# A minibinder against a Parapedobacter helix-turn-helix protein

The target was a helix-turn-helix protein from Parapedobacter.

Target sequence: MPKRIDAIIRTNLIKFRAAKRYPQRHIALVLSITQPSYNQMETGHTRISASQLYVLAKFYDVAVQLFYVEDAKLNDDYERLSEANKALQEQILNYQTITDFYIKRIKELESKGMRKRKKRRLPMGGRPPANGQR

Starting binder: SLDEPVPEPEVEALAQRLMDELGLPPANRRFVEMLMREYREENGGEPTQQNVDDIKEVIIVLAESQQ

Modelled complex:
């Protein structure tokens, strides 16, 4: 493997693991090697094989060619989209929490209104609530 | 010997033969050509037979990954 391509592969190994926040021992288990052996691949002391990159490509769910490409633009675009997606998901969860709060409050007010109508009906012969809500 | 440079016409013909034999898409040909250029730059000359054999291993993995 050309030395410049080996450096690209090493950079991508570090980037993909860091993006998932996996420790090196996790990737070592995926490759069925020791953590020190994997560390030697990330530091450039041991070359990773094409077959090992295929295993990692399957694990990361990416095309194996992505390890061989110096693609700061594509990696940056992926990271930006991933961060935006995470922020949107957090906003959705926040709106769901607020919506759940208001749904519970509406149900409480509806239950109180139903209890008011029930009390008025029983004593007053079941007259409907005051008009103005129609 | 595995350390001897492969002449440029043989390198280009071999790259095309490998692509044809393995049925690889055109994008993989450009990947092979990129590896050949990186070896030329590193060696200050054509790829060695060992370099070509190493490229063959990568191409086989690429072909398997696309099946």
């Amino acid at each position: 493997m050309p030395k410049r391509i080996d450096a690209i592969i090493r950079t991508n190994l570090i980037k993909f693991r860091a993006a998932k926040r996996y420790p090196q021992r996790h990737i070592a288990l995926v490759l069925s090697i020791t953590q020190p052996s994997y560390n030697q691949m990330e530091t450039g002391h041991t070359r990773i094989s094409a077959s090992q990159l295929y295993v990692l490509a399957k694990f990361y769910d990416v095309a194996v060619q992505l390890f061989y490409v110096e693609d700061a633009k594509l990696n940056d675009d992926y990271e930006r989209l991933s961060e935006a997606n995470k922020a949107l998901q957090e906003q959705i969860l926040n709106y769901q929490t607020i919506t759940d709060f208001y749904i519970k409050r509406i149900k409480e007010l509806e239950s109180k209104g139903m209890r008011k109508r029930k009390k008025r009906r029983l004593p007053m012969g079941g007259r409907p609530p005051a008009n103005g809500q129609r | 010997s595995l350390d001897e440079p492969v002449p440029e016409p043989e390198v280009e013909a071999l790259a095309q033969r490998l692509m044809d034999e393995l049925g690889l898409p055109p994008a993989n040909r450009r990947f092979v050509e990129m590896l050949m250029r990186e070896y030329r730059e590193e060696n200050g000359g054509e790829p060695t037979q060992q370099n070509v054999d190493d490229i063959k291993e990568v191409i086989i993995v690429l072909a398997e990954s696309q099946q």

Every structure and every shift in binding described here was computed, and none was checked by measurement.

## Round 1: E42Q and S65D

We begin with E42Q and S65D. The binder's E42 lay against target K3 and hydrogen-bonded to its backbone, while S65 rested on target Y54. Under these changes, predicted affinity fell sharply. No reliable pose emerged. Removing a negative charge beside a basic stretch of the target may have hurt, as may placing one against an aromatic ring.

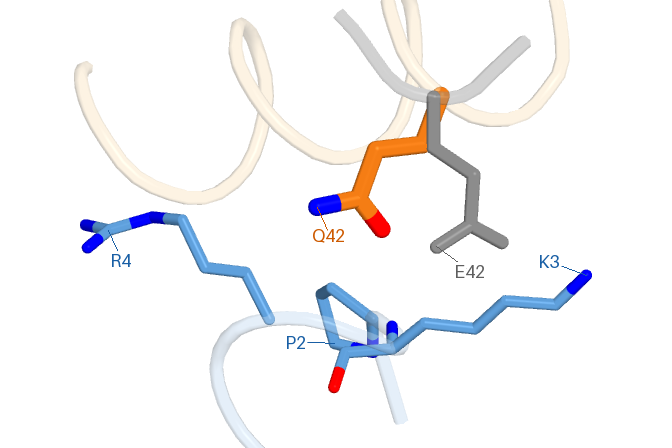
E42Q overlaid on the earlier pose near target P2, K3 and R4, with the old side chain gray, the new one orange and target residues blue. In every panel, a dashed line is a polar contact in that particular model; the discussion ignores those that don't recur across predictions.

## Round 2: E42N and D54T

Next, E42N shortened the binder's contact with target K3, and D54T replaced a residue that only grazed target M1. With both changes, the complex was predicted to form far less readily. The binder could not be placed with confidence. Each change removed a carboxylate, which perhaps mattered against this positively charged target.

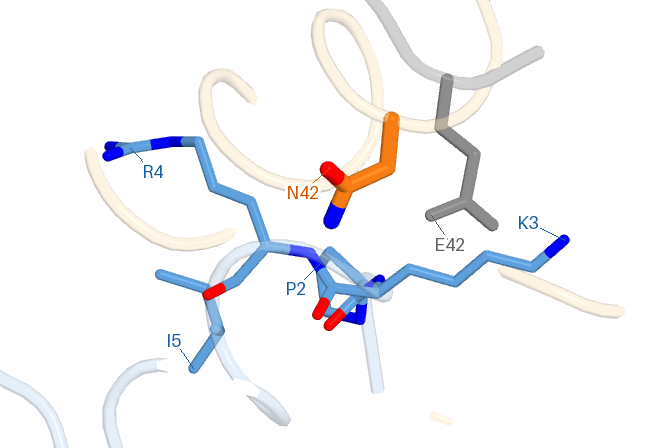
E42N overlaid on the earlier pose, beside target P2, K3, R4 and I5.

## Round 3: Y39W and E42Q

Here E42Q, at the contact with target K3, came with Y39W. The binder's Y39 had packed on target M1 and P2 and hydrogen-bonded to the M1 backbone. Following these changes, the modelled complex was much less stable. Its pose was uncertain, and we cannot separate the bulkier ring from the missing charge.

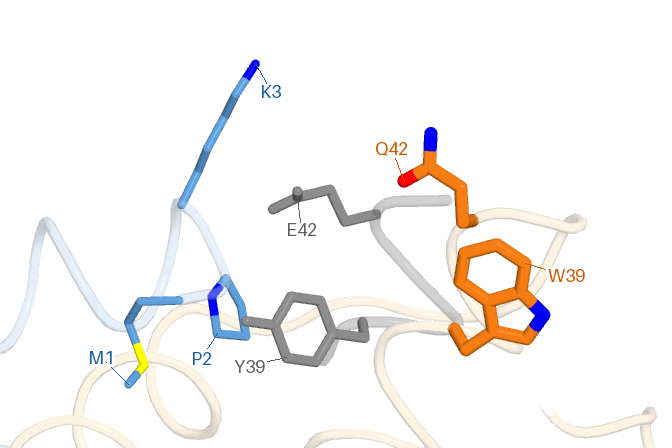
Y39W and E42Q overlaid on the earlier pose, near target M1, P2 and K3.

## Round 4: L14R

L14R altered the binder's first helix, where the leucine had no lasting contact with the target. Once it was introduced, the predicted interaction strengthened, and this became the parent sequence.

The arginine stayed clear of the target too. Elsewhere, binder F31 gained target Q65, E42 gained target P2, and D54 formed a salt bridge with target R47, while M34 lost target I5. Any benefit was presumably indirect.

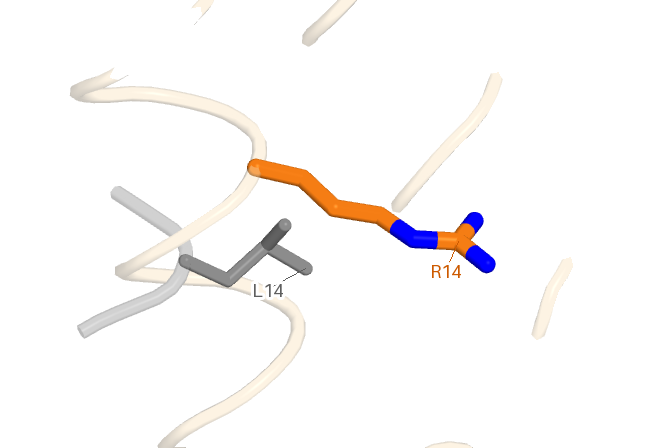
L14R, with no target residue close enough to be drawn.

## Round 5: M34W and E64L

Now take M34W and E64L. The binder's M34, in helix 2, had no steady partner, while E64, in helix 3, lay on target Y54 and made a backbone hydrogen bond with it. Under this pair, predicted affinity rose, and both were carried forward.

W34 reached target I5 and Y68, and L64 kept the packing on Y54, although binder L35 and S65 lost their contacts. Both new side chains put nonpolar surface against hydrophobic partners, so either could have supplied the gain.

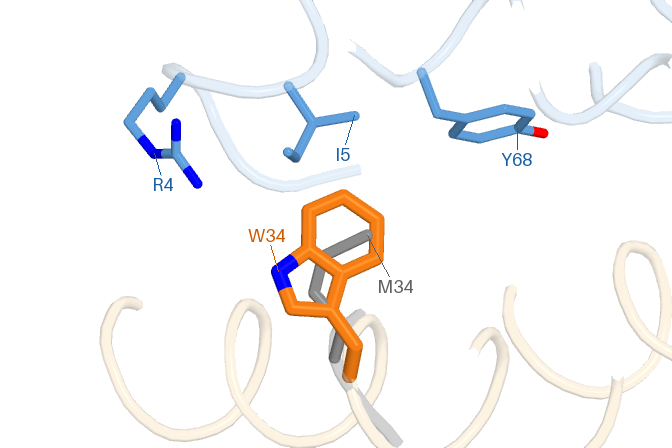
M34W beside target R4, I5 and Y68.

## Round 6: Q49R

Q49R replaced a glutamine in the binder's third helix that made no regular contact with the target. With this change, the complex was expected to form about as readily, and the parent sequence stayed. The arginine found no partner either, which probably explains the indifference.

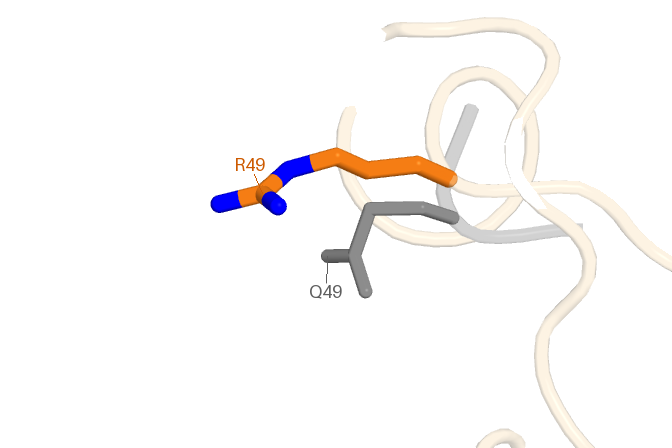
Q49R, with no target residue near enough to appear.

## Round 7: E57W

E57W came next. The binder's E57 packed on target A50 and hydrogen-bonded to both the backbone and the side chain of target S51. Following the change, the computed complex was far less stable.

The tryptophan only brushed A50, and the pose shifted. Binder L35 and Y39 picked up packing, but W34 lost target I5. A carboxylate can accept hydrogen bonds at the start of a target helix and an indole cannot, which likely accounts for the loss.

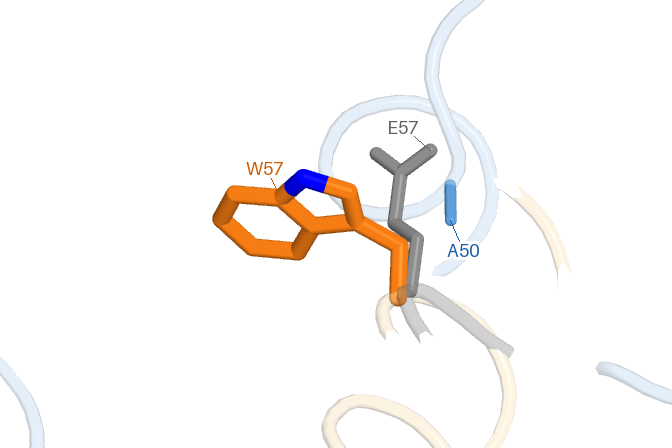
E57W near target A50, with the old binder laid onto the new pose.

## Round 8: D54F and L62N

D54F and L62N both altered helix 3. In the parent sequence, D54 hydrogen-bonded to the backbone of target M1, and L62 leaned on target Q65. Once they were introduced, the predicted interaction weakened greatly. No dependable pose remained. Losing a hydrogen-bond acceptor, losing leucine's nonpolar packing, or both could have been responsible.

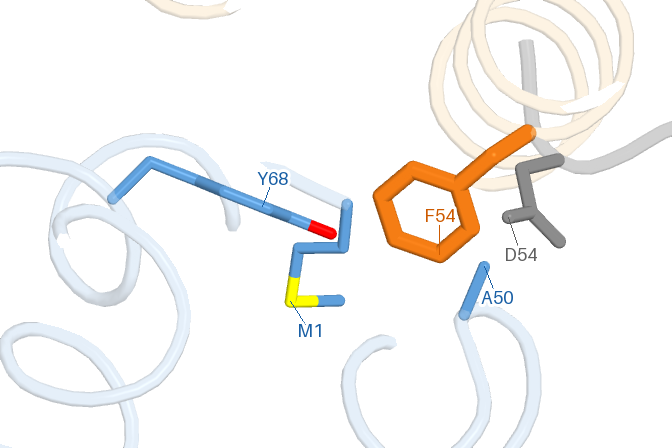
D54F with target M1, A50 and Y68.

## Round 9: E38H and L62Q

E38H replaced a binder residue that packed on target P2 and I5 and formed a salt bridge with R4, and L62Q altered the contact with target Q65. Under these changes, predicted affinity dropped steeply. Again there was no trustworthy pose. This second polar replacement for L62 cast suspicion on that position, without clearing the histidine.

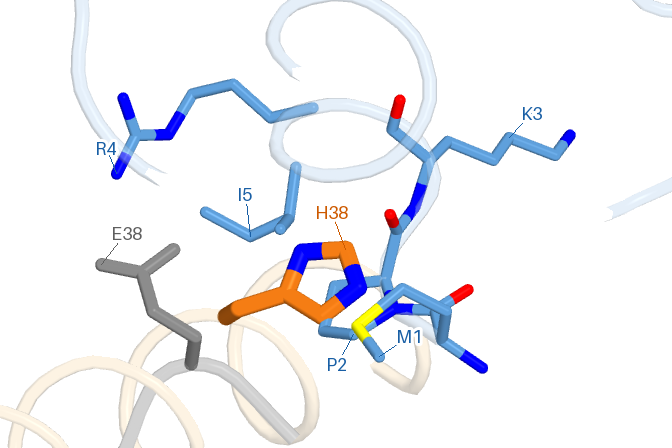
E38H overlaid on the earlier pose, near target M1, P2, K3, R4 and I5.

## Round 10: W34M and D54W

W34M undid the binder's tryptophan on target I5 and Y68, while D54W replaced the aspartate bonded to the target's M1 backbone. With both, the complex was predicted to form less readily.

M34 just grazed target V69. W54 packed on target M1, P2 and I5, and binder L35 reached I5 and Y68, but Y39 let go of M1. The new packing apparently did not repay the lost ring contacts and hydrogen bonds.

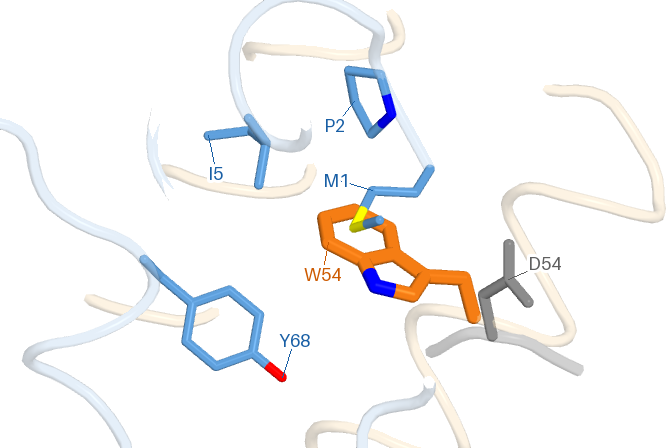
D54W beside target M1, P2, I5 and Y68.

## Round 11: Y39F and E42I

Consider Y39F with E42I. The binder's Y39 touched target M1 and P2, its E42 touched P2 and K3, and each hydrogen-bonded to the target backbone. Following these changes, the modelled complex was much less stable. It had no well-defined pose. Neither new side chain can make a hydrogen bond, which may have left this edge unanchored.

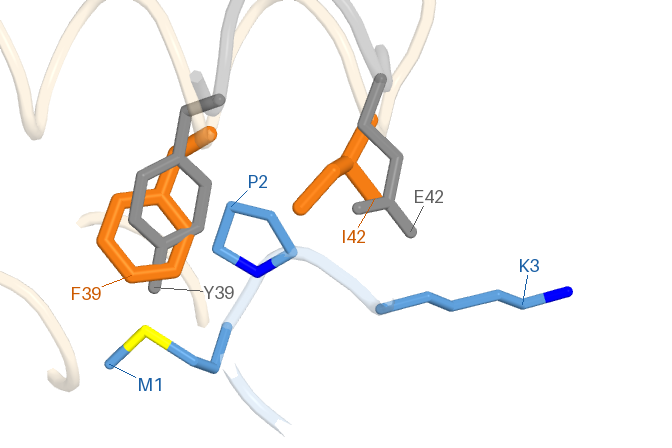
E42I and Y39F overlaid on the earlier pose, near target M1, P2 and K3.

## Round 12: W34F

W34F, on its own, shrank the binder's ring that spanned target I5 and Y68. Once it was introduced, the predicted interaction weakened severely.

F34 kept I5 but lost Y68. Binder S65 regained target Y54, yet the hydrogen bonds from N28 to target Q65 and from E57 to target S51 disappeared. Tryptophan's reach probably helped seat the binder, though size alone does not explain why earlier designs managed with methionine.

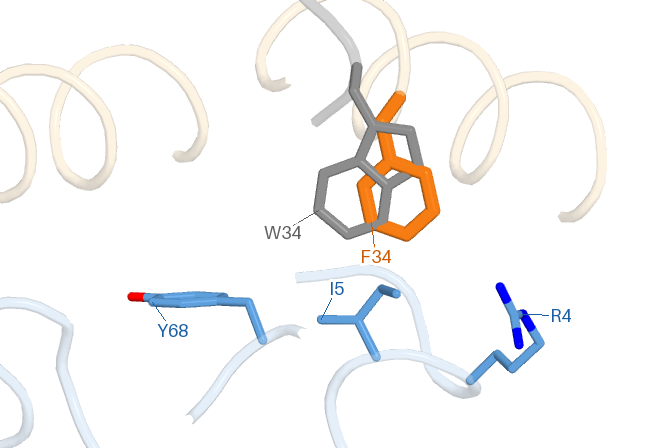
W34F beside target R4, I5 and Y68.

## Round 13: E42Q and L62G

E42Q returned, at the binder's contact with target P2 and K3, alongside L62G, which removed the side chain resting on target Q65. Under this pair, predicted affinity fell a long way. The pose could not be resolved. Glycine offers little packing and tends to loosen helices, but the lost charge was an equally plausible cause.

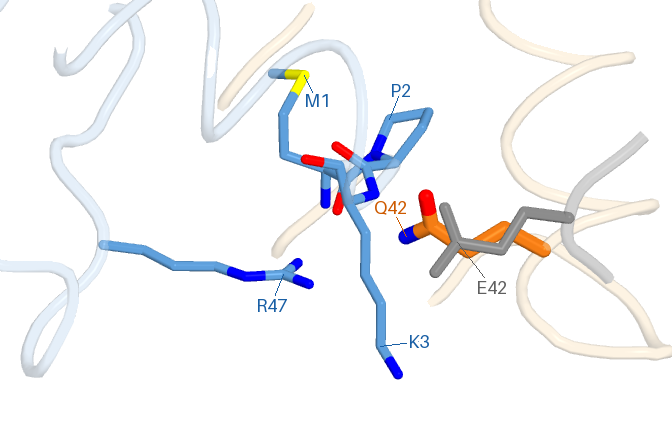
E42Q overlaid on the earlier pose, with target M1, P2, K3 and R47.

## Round 14: F31Q and Y39T

F31Q and Y39T replaced two rings on the binder's second helix. F31 lay against target Q65 and Y68, and Y39 held target M1 and P2. With these changes, the complex was expected to form far less readily. No convincing pose was found, perhaps because smaller polar side chains could not cover the same surface.

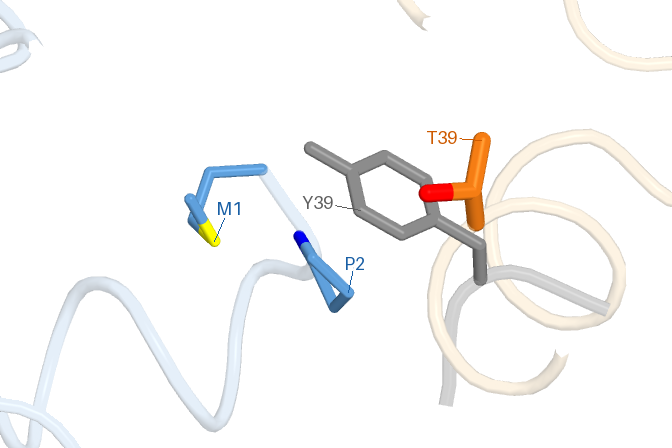
Y39T overlaid on the earlier pose, near target M1 and P2.

## Round 15: P25N and E38K

P25N altered a binder loop residue with no steady target contact. E38K reversed the charge of the residue that touched target P2 and I5 and paired with R4. Following these changes, the computed complex was more stable, and it became the parent sequence.

N25 made no lasting contact, and K38 packed on I5. Binder Y39 moved from M1 and P2 onto I5, while L35 gained both I5 and Y68. The salt bridge from position 38 was evidently dispensable. Closer packing around I5 may explain the gain, though neither change was tested alone.

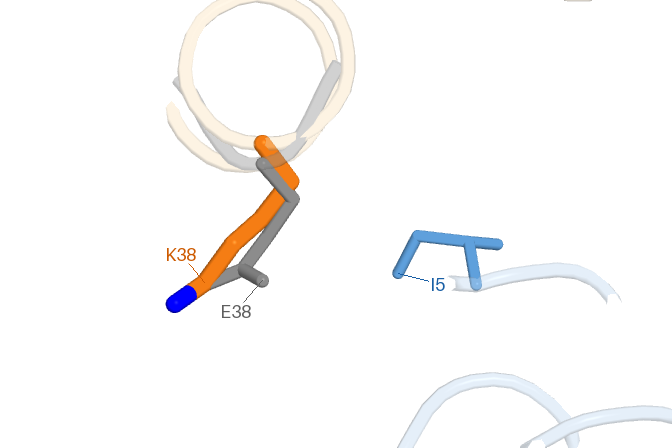
E38K beside target I5, with the old binder laid onto the new pose.

## Round 16: R30A and Q50R

R30A trimmed a binder residue with no regular target partner, and Q50R replaced one lying against target R47. Once they were introduced, the predicted interaction persisted essentially unaltered, and the parent sequence stayed. A30 remained out of contact. R50 still packed on R47, and the neighboring positive charges seemed to be tolerated.

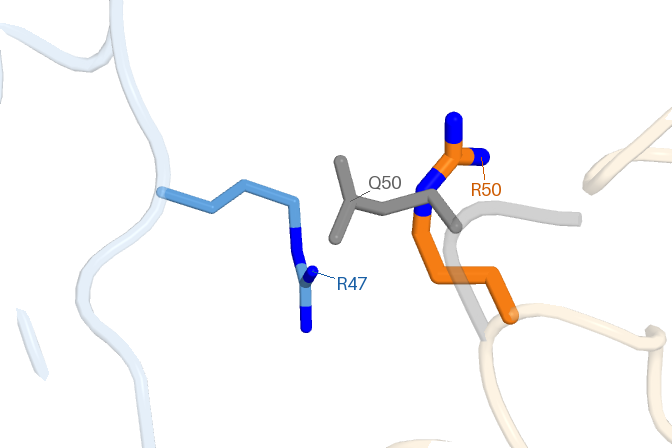
Q50R next to target R47.

## Round 17: A15V and Y39F

A15V altered a residue in the binder's first helix without steady target contact, and Y39F removed the hydroxyl from the ring now on target I5. Under these changes, predicted affinity declined.

V15 found no partner, but the pose shifted and F39 settled on target M1 and P2. Binder E42 and D54 gained hydrogen bonds to the target backbone, while L35 lost I5 and Y68 and E42 lost its salt bridge with target R4. That exchange appeared unfavorable, whichever change drove it.

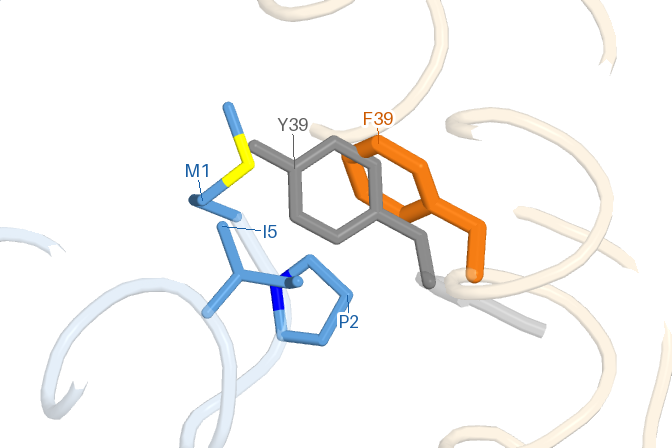
Y39F with target M1, P2 and I5.

## What this target wants from a binder

The best design came from round 15 and carried L14R, P25N, M34W, E38K and E64L. It was predicted to bind far better than the start, with a confidently modelled interface.

Final binder: SLDEPVPEPEVEARAQRLMDELGLNPANRRFVEWLMRKYREENGGEPTQQNVDDIKEVIIVLALSQQ

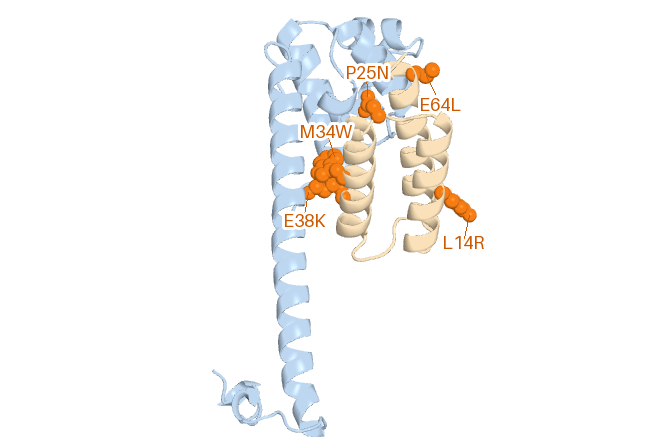
The whole final complex, with the target pale blue, the binder pale orange and the side chains that differ from the start as orange spheres.

The predictions favored a hydrophobic center on target I5 and Y68. Binder W34 and L35 touched both, K38 and Y39 packed on I5, and F31 and V58 packed on Y68. Tryptophan was clearly preferred to phenylalanine at 34. Nearby, nonpolar V61 and L64 covered target Y54, and L62 met target Q65, which also hydrogen-bonded to binder N28.

Around that center, the predictions favored well-placed carboxylates: binder E57 bonded to target A50 and S51, E42 paired with target R4, and D54 paired with target R47. An acid was not needed at binder position 38.

The changes to avoid, by these predictions, were a bulky ring at binder position 57 and phenylalanine at 34. Every replacement of binder F31, Y39, E42, D54 or L62 also fared worse, but always alongside another change, so the case for keeping each of them was less direct.